Interviewer: The target is a type II toxin-antitoxin system YafQ family toxin from Alphaproteobacteria.

Target sequence: MRRLNATSRFRKDSARLERRGLSLEKMLRIVREIRLTGSPPVSTRPHILIGDWAGHLECHIAPDWLLIYQVDDNEVLLHRTGTHSDLFG

Starting antibody Fv, numbered sequentially along each chain: VH: EVQLVESGGGLVQPGGSLRLSCAASGFSIHFYAIHWVRQAPGKGLEWVAYIFALLKATDYADSVKGRFTISADTSKNTAYLQMNSLRAEDTAVYYCARLGEEEDDDDDDDDDYWGQGTLVTVSS VL: DIQMTQSPSSLSASVGDRVTITCRASQDVGNKLAWYQQKPGKAPKLLIYSANNLRSGVPSRFSGSGSGTDFTLTISSLQPEDFATYYCQQGASTLYTFGQGTKVEIK

Here is the predicted structure of the unmutated complex.
């Protein structure tokens, strides 16, 4: 199972979601699948990002809850999480 | 200021158990991986384990897997290393550390923080 | 898992010398390589992360280079305070691994 790491921005994003009372458990279940298989569930609609995020992937934890990450054979690196407004607004 | 303080080291006989503590201040251990790294006398550094409480993630070096358990109590801002079935080769100074982040430009996150170390001696 | 081999194991040099320490990984680690300095009786401290990025406050005489399997730490002009043991550390695998260390002594 791949090692799990996170950026400083991801930690701040997570703290914001927790302050809003949002449980991270749904995201952590999806992340566990990425750690095991290298991919999230198909229902999360994972896709490659371009531009400033080239080389990163995005998936949907919930309708307005995104996860931006990188994955290789050994590691999952969590970059950003939050609403569309949190990440792109 | 960020500080880590190890405690709980001492002399223990082979097959015994010991629990180390890593008390953190200046940050919440919920949001950062806490590592244990050990150094046998006169030898190099050996990574032992980490816990990342936010992500509910732990992992262990093969040399300690099944014998050591890392845990955290976020309400006390303290990480623990429970060491069971101790062997002579576990004799070392044990450091806890918050290691620097490799993918960030934030100065706070590219710094590492280490405790002073606590000595564990496994001897009959 | 990934083995990290440092060379040399020890060296002696004079103040002002250029010092080069190498680190070789048994597998490709990309740029996920750090360099640490440790003085006797003290905890290690980070010098360089992601192969070539100096930690804030580290003197510019320290530099790192390399990617993949071969990495180098260079001290361009050795100072008296640079006596220490230096360790490389990979963060690419599921386990972190340190090299065996390179002890730098004054001639």
């Amino acid at each position: 199972m791949r090692r799990l790491n996170a950026t400083s921005r991801f930690r701040k994003d997570s703290a914001r979601l927790e302050r809003r009372g949002l449980s991270l458990e749904k995201m952590l279940r999806i992340v566990r699948e990425i750690r095991l298989t290298g991919s999230p569930p198909v229902s999360t609609r994972p896709h490659i990002l371009i531009g400033d995020w080239a080389g990163h992937l995005e998936c949907h934890i919930a309708p307005d809850w995104l996860l931006i990450y990188q994955v290789d054979d050994n590691e999952v690196l969590l970059h950003r999480t939050g609403t569309h407004s949190d990440l792109f607004g | 200021e960020v500080q880590l303080v190890e405690s709980g080291g001492g002399l223990v006989q082979p097959g015994g158990s010991l629990r180390l503590s890593c008390a953190a201040s200046g940050f919440s251990i919920h949001f950062y991986a806490i590592h244990w790294v050990r150094q046998a006398p006169g030898k190099g550094l050996e990574w032992v384990a980490y816990i990342f409480a936010l992500l509910k993630a732990t992992d262990y070096a093969d040399s300690v897997k099944g014998r050591f358990t890392i845990s955290a109590d976020t309400s006390k801002n303290t990480a623990y290393l429970q060491m069971n079935s101790l062997r002579a080769e576990d004799t070392a100074v044990y450091y806890c550390a918050r290691l620097g982040e490799e993918e960030d430009d934030d100065d706070d996150d590219d710094d590492d923080y280490w405790g002073q170390g606590t000595l564990v001696t496994v001897s009959s | 898992d990934i083995q990290m081999t440092q060379s040399p194991s020890s060296l002696s040099a004079s103040v002002g010398d250029r010092v080069t320490i190498t680190c070789r990984a048994s597998q490709d680690v990309g740029n996920k390589l750090a360099w640490y300095q440790q003085k006797p009786g003290k905890a290690p401290k980070l010098l360089i992360y992601s192969a070539n990025n100096l930690r804030s406050g580290v003197p510019s005489r320290f530099s790192g280079s390399g990617s993949g399997t071969d990495f180098t730490l260079t001290i361009s002009s050795l100072q008296p305070e640079d006596f220490a043991t230096y360790y490389c550390q990979q963060g690419a695998s599921t386990l972190y691994t340190f090299g065996q260390g390179t002890k730098v002594e004054i001639k």

Designer: All structures and binding effects here are computational predictions, with no experimental measurements behind them.

Interviewer: What happens with VH L54→A and VL L95→R together?

Designer: Predicted affinity falls sharply. VH L54, in CDR-H2, rests against the target's helical S14, while VL L95, in CDR-L3, only grazes target R3. The variant has no reliable pose. Losing leucine's bulk or putting a positive charge near R3 could each hurt, and the pair cannot separate them.

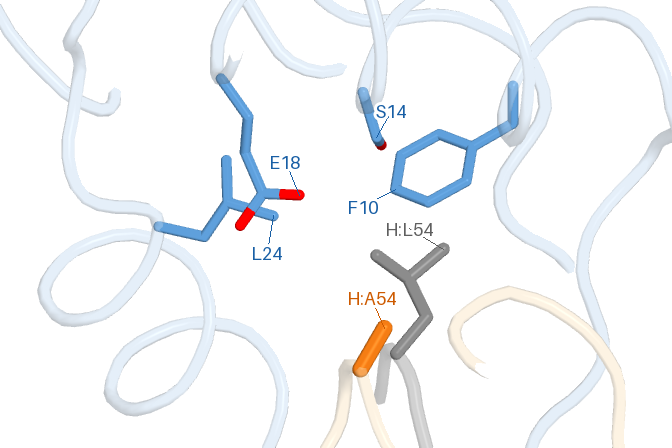
VH L54→A near target F10, S14, E18 and L24, with the old side chain gray, the new one orange and target residues blue. In every panel, a dashed line is a polar contact in that particular model; the description keeps to bonds found in a majority of the models.

Interviewer: And VH L55→D with VL Y96→L?

Designer: This design is much less likely to bind, by the model, and cannot be placed with confidence. VH L55 nestles against target L4, F10 and L78, a hydrophobic patch unsuited to a charge. VL Y96 lies against target R3, and leucine lacks its ring. Either change could be responsible.

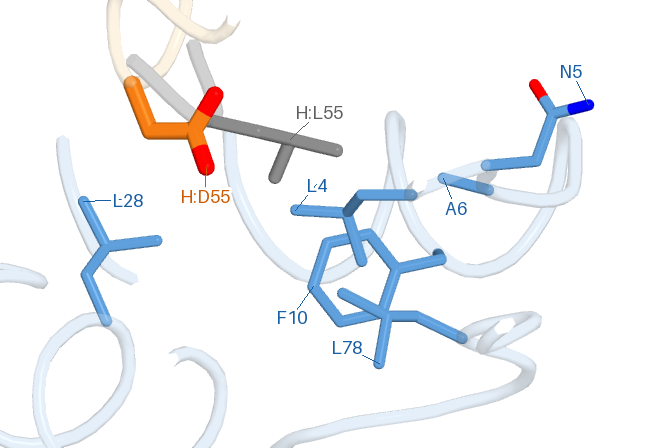
VH L55→D, laid onto the earlier pose, near target L4, F10, L28 and L78.

Interviewer: What about VH F52→W alone?

Designer: Predicted affinity decreases. This CDR-H2 phenylalanine touches target A6 and R11, where a strand and a helix come together. Tryptophan leaves the pose uncertain, perhaps because its larger ring does not fit.

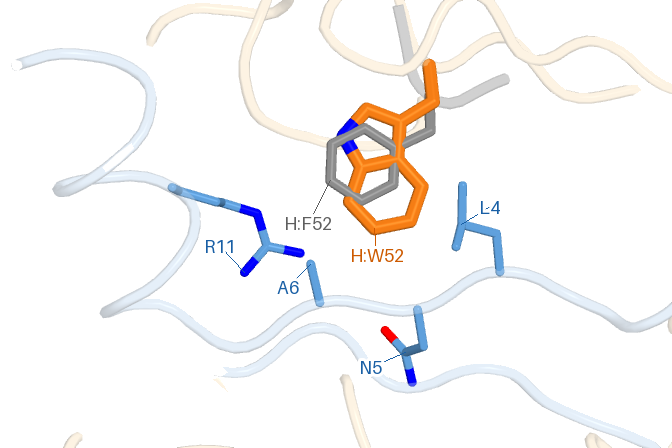
VH F52→W near target L4, N5, A6 and R11.

Interviewer: How do VH Y32→F and VH E103→H fare?

Designer: Predicted affinity rises, and this becomes the working design. In CDR-H1, F32 keeps tyrosine's contact with target R11 without the hydroxyl. In CDR-H3, H103 gives up glutamate's contact with target L77, while VH D108 gains a hydrogen bond to target S8. Removing a charge beside a leucine may help, but neither change can take the credit alone.

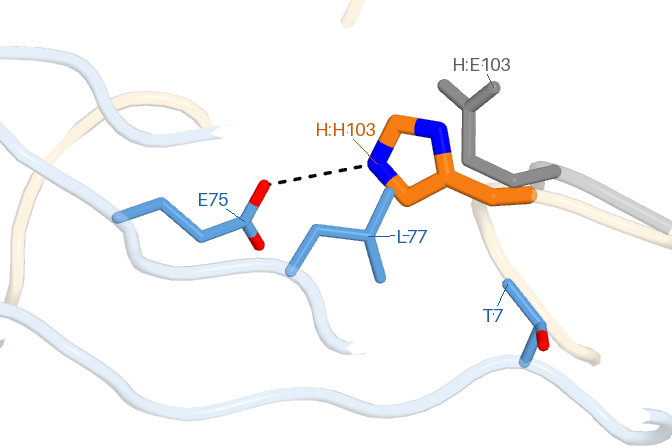
VH E103→H near target T7, E75 and L77.

Interviewer: From there, what does VH L55→F do?

Designer: Predicted affinity falls steeply. Leucine fits against target L4 and F10, whereas phenylalanine yields no dependable pose. Both are hydrophobic, so I infer that size and shape also matter at this patch.

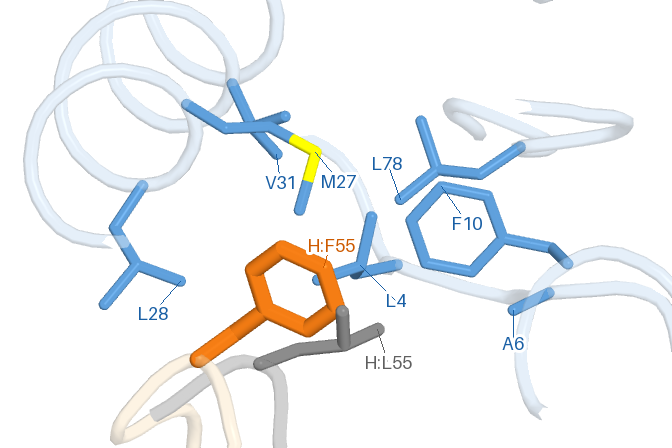
VH L55→F near target L4, F10, M27, L28, V31 and L78.

Interviewer: And VL Y96→P?

Designer: The model makes binding far less likely, with no trustworthy pose. Proline removes the aromatic face that lies against target R3 and may also bend CDR-L3. Both replacements tried here lack the ring, which suggests that it matters.

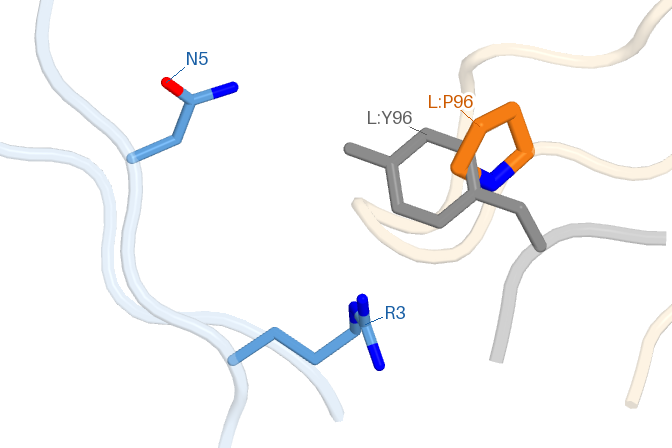
VL Y96→P near target R3 and N5.

Interviewer: What comes of VH L54→T?

Designer: A large decrease in predicted affinity. In the working design, leucine leans on target R11 and S14, and with threonine the placement becomes unreliable. Like alanine, threonine is shorter, so this helix face may need leucine's nonpolar reach.

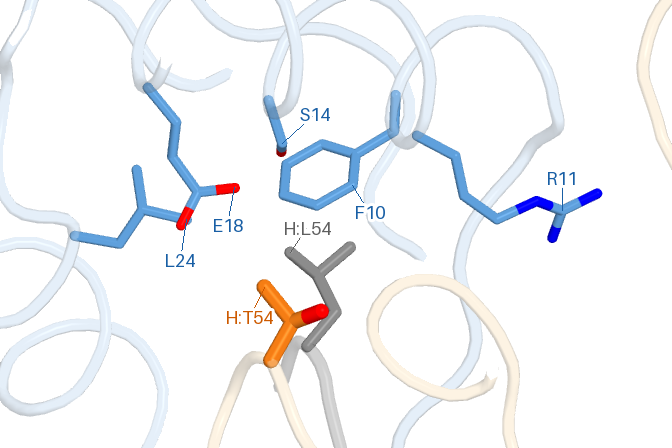
VH L54→T near target F10, R11, S14, E18 and L24.

Interviewer: How about VL A92→Q, in CDR-L3?

Designer: Predicted affinity is about the same. Alanine brushes target R3 and N74, and glutamine adds only a faint touch on D72. Target R11 trades its contact with VH F52 for packing against VH F31. The longer side chain seems to find no useful partner, so we keep alanine.

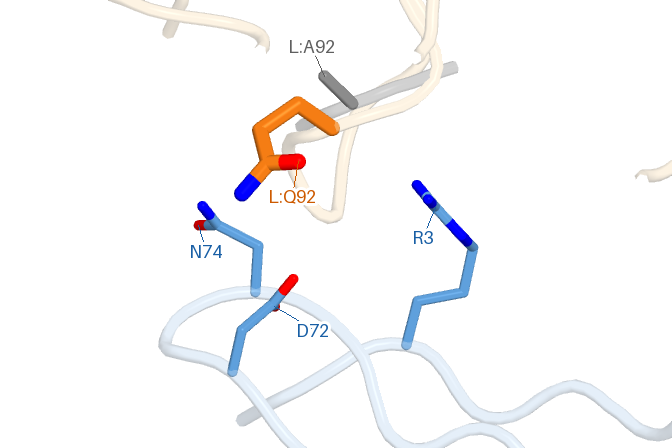
VL A92→Q near target R3, D72 and N74.

Interviewer: And VH E101→V, in CDR-H3?

Designer: Predicted affinity holds roughly level. Glutamate's salt bridge to target R11 disappears, and valine makes no lasting contact. However, the backbone of VH D106 gains a hydrogen bond to target K12, and VH D107 replaces VH D108 in bonding to target S8. That rearrangement may offset the loss. The working design retains E101.

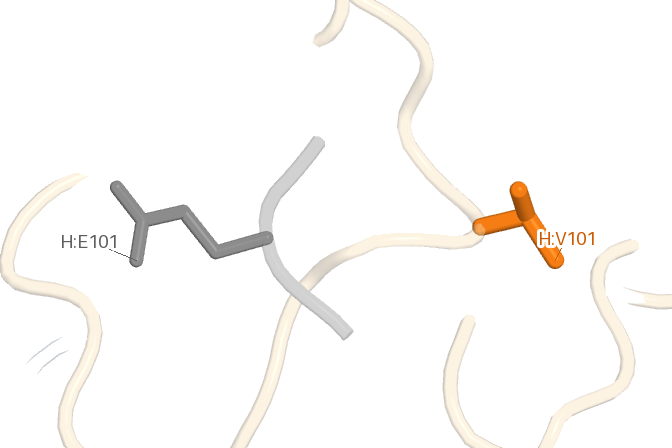
VH E101→V, with the old binder laid onto the new pose and no target residue close enough to draw.

Interviewer: What does VL S93→T do?

Designer: Predicted affinity increases, and the change joins the working design. Both residues hydrogen-bond to target R3 through their backbone, so the contacts do not explain the gain. Threonine's branched side chain might steady CDR-L3.

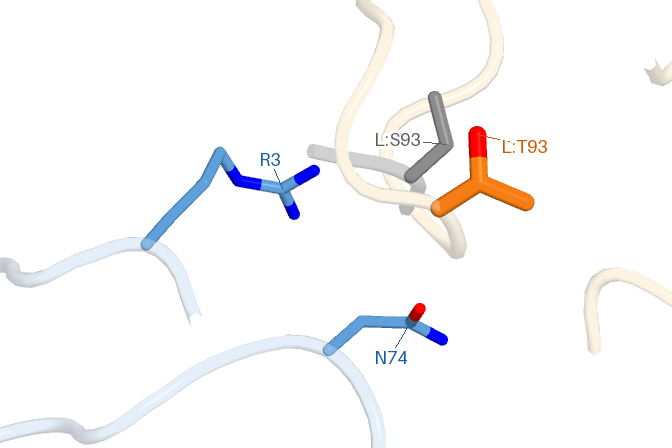
VL S93→T near target R3 and N74.

Interviewer: And next door, VL T94→S?

Designer: That design is less likely to bind, by the model. Threonine lightly touches target M1, R3 and N74. Serine settles closer against R3, but VH Y50 loses its hydrogen bond to the backbone of target L4. That loss may outweigh the local gain.

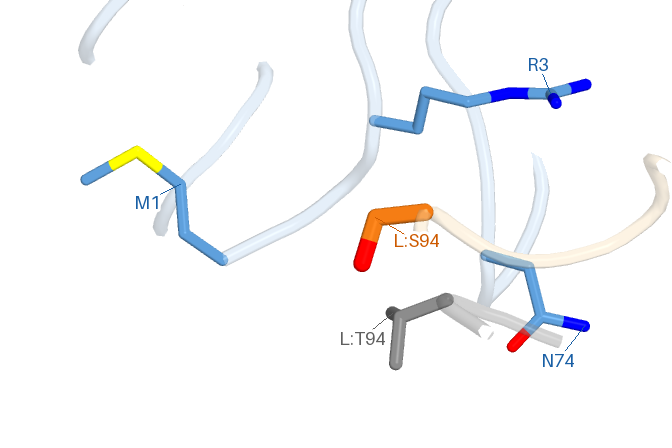
VL T94→S near target M1, R3 and N74.

Interviewer: What about VH D59→N?

Designer: Predicted affinity falls a long way. This CDR-H2 aspartate only skims target M1 and R3, and asparagine holds no consistent contact. Such light contacts hardly explain the drop. Since the shapes are similar, I suspect the negative charge matters near the target's arginines.

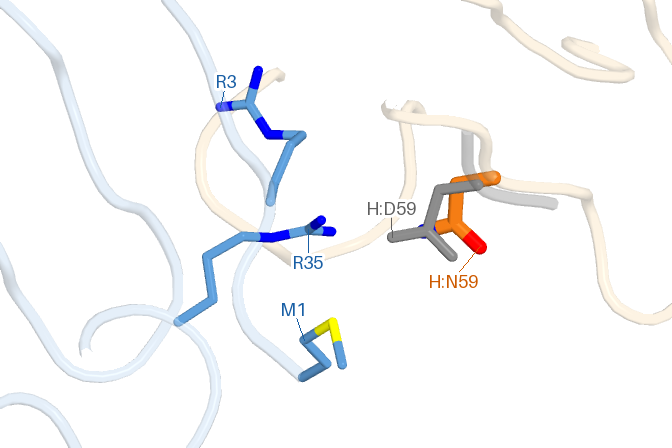
VH D59→N near target M1, R3 and R35.

Interviewer: How does VH F32→L fare?

Designer: Predicted affinity decreases greatly, and the pose is no longer dependable. Tyrosine and phenylalanine both lie against target R11 from this position. A flat ring can pair well with arginine, and leucine probably cannot supply that surface.

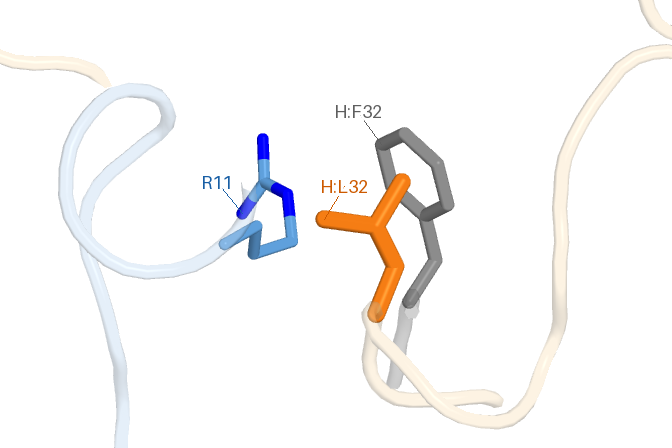
VH F32→L, laid onto the earlier pose, near target R11.

Interviewer: And VH A33→N, also in CDR-H1?

Designer: Predicted affinity rises strongly, making this the working design. Alanine has no persistent contact, but asparagine hydrogen-bonds to target N5 and the backbone of target L4. Its amide can both donate and accept, which suits a strand's edge. Nearby, VH F31 gains packing against target R11 and S14, VH F52 shifts from target R11 to L4, and VH L55 leaves target L78.

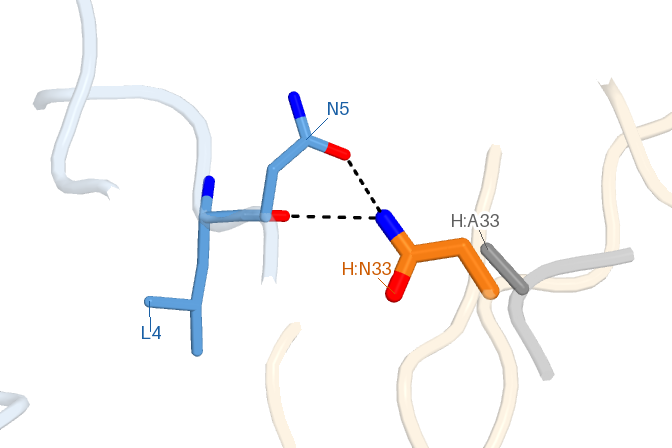
VH A33→N near target L4 and N5.

Interviewer: What if that position changes again, VH N33→D?

Designer: Binding becomes much less likely, by the model, which finds no convincing pose. Aspartate has nearly the same shape, but is charged and cannot donate a side-chain hydrogen bond. The pairing with target L4 and N5 therefore appears to need the neutral amide.

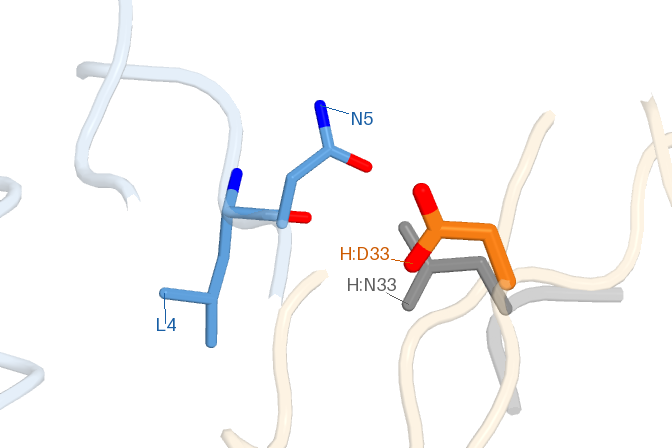
VH N33→D, laid onto the earlier pose, near target L4 and N5.

Interviewer: What does VH F52→W do in this working design?

Designer: Predicted affinity falls heavily. Phenylalanine now sits against target L4 and A6, and tryptophan again leaves the placement unresolved. The loss in both backgrounds suggests limited room beside this strand.

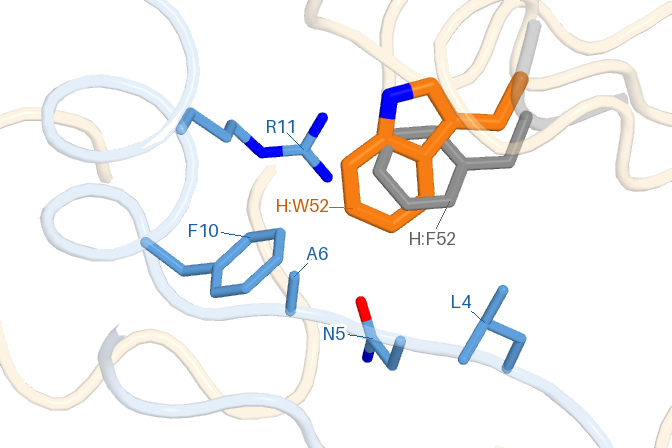
VH F52→W near target L4, N5, A6, F10 and R11.

Interviewer: And VH F31→D, in CDR-H1?

Designer: Predicted affinity decreases markedly. The backbone hydrogen bond to target R11 survives, but the ring's packing along R11, S14 and A15 is gone. A new contact between VL T94 and target R2 does not compensate. Covering this helix seems more valuable than offering its arginine a negative charge.

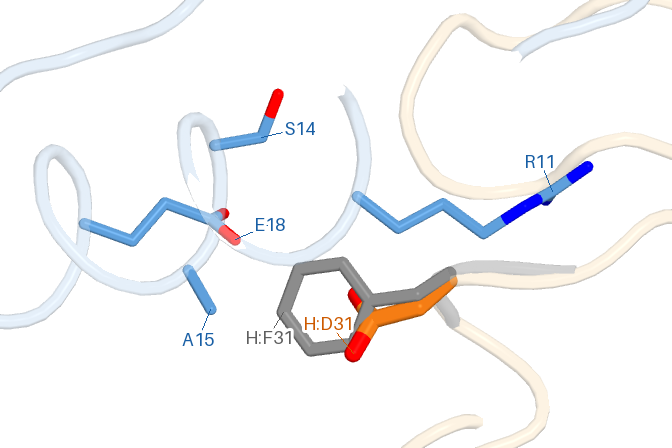
VH F31→D near target R11, S14, A15 and E18.

Interviewer: What happens with VL A92→K?

Designer: Predicted affinity falls. Alanine's backbone now hydrogen-bonds to target N74, whereas lysine merely grazes R3, D72 and N74, forming no salt bridge. VL T94 gains a bond to the backbone of target N74, apparently not enough. Since glutamine is tolerated earlier, charge near R3 may matter more than length.

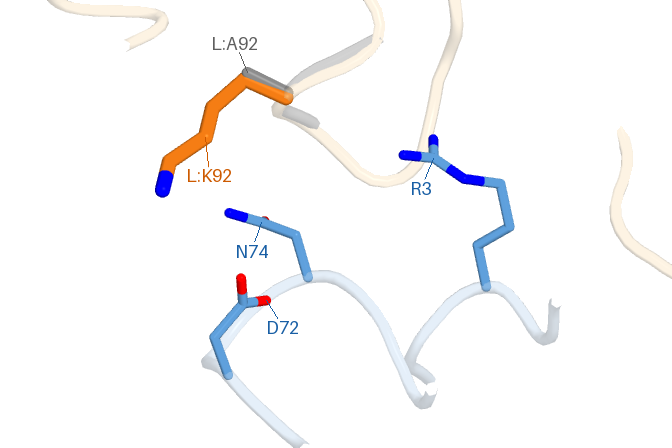
VL A92→K near target R3, D72 and N74.

Interviewer: Which design is best overall?

Designer: The one carrying VH Y32→F, VH A33→N, VH E103→H and VL S93→T. Its predicted affinity is far above the starting design's, and its interface is modelled with confidence.

Its sequence is: VH: EVQLVESGGGLVQPGGSLRLSCAASGFSIHFFNIHWVRQAPGKGLEWVAYIFALLKATDYADSVKGRFTISADTSKNTAYLQMNSLRAEDTAVYYCARLGEEHDDDDDDDDDYWGQGTLVTVSS VL: DIQMTQSPSSLSASVGDRVTITCRASQDVGNKLAWYQQKPGKAPKLLIYSANNLRSGVPSRFSGSGSGTDFTLTISSLQPEDFATYYCQQGATTLYTFGQGTKVEIK

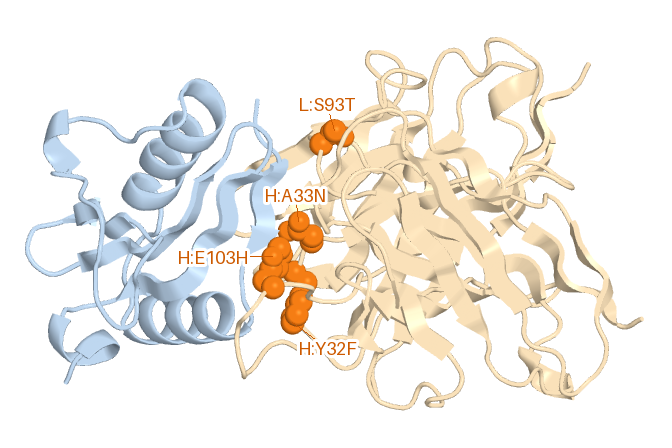
The final complex, with the target pale blue, the binder pale orange and side chains that differ from the start as orange spheres.

Interviewer: What does this target want from a binder?

Designer: Along the target strand from R3 to A6, the predictions favor a neutral amide at VH 33, bonding to L4 and N5, and phenylalanine at VH 52. Target R3 is held by the rings of VH Y50 and VL Y96 and by the CDR-L3 backbone, with threonine preferred at VL 93 and 94.

On the helix around target R11, they favor aromatic rings at VH 31 and 32, while the salt bridge from VH E101 appears replaceable. Leucine suits both VH 54, which ends up against target L24, and VH 55, which meets target L4, F10, M27, L28 and V31. Aspartate is preferred at VH 59, where the final model shows a salt bridge to target R35.

The predictions argue against larger rings at VH 52 or 55, shorter side chains at VH 54, and losing the rings at VH 31, VH 32 or VL 96. They also disfavor aspartate at VH 33, lysine at VL 92 and removing the charge at VH 59.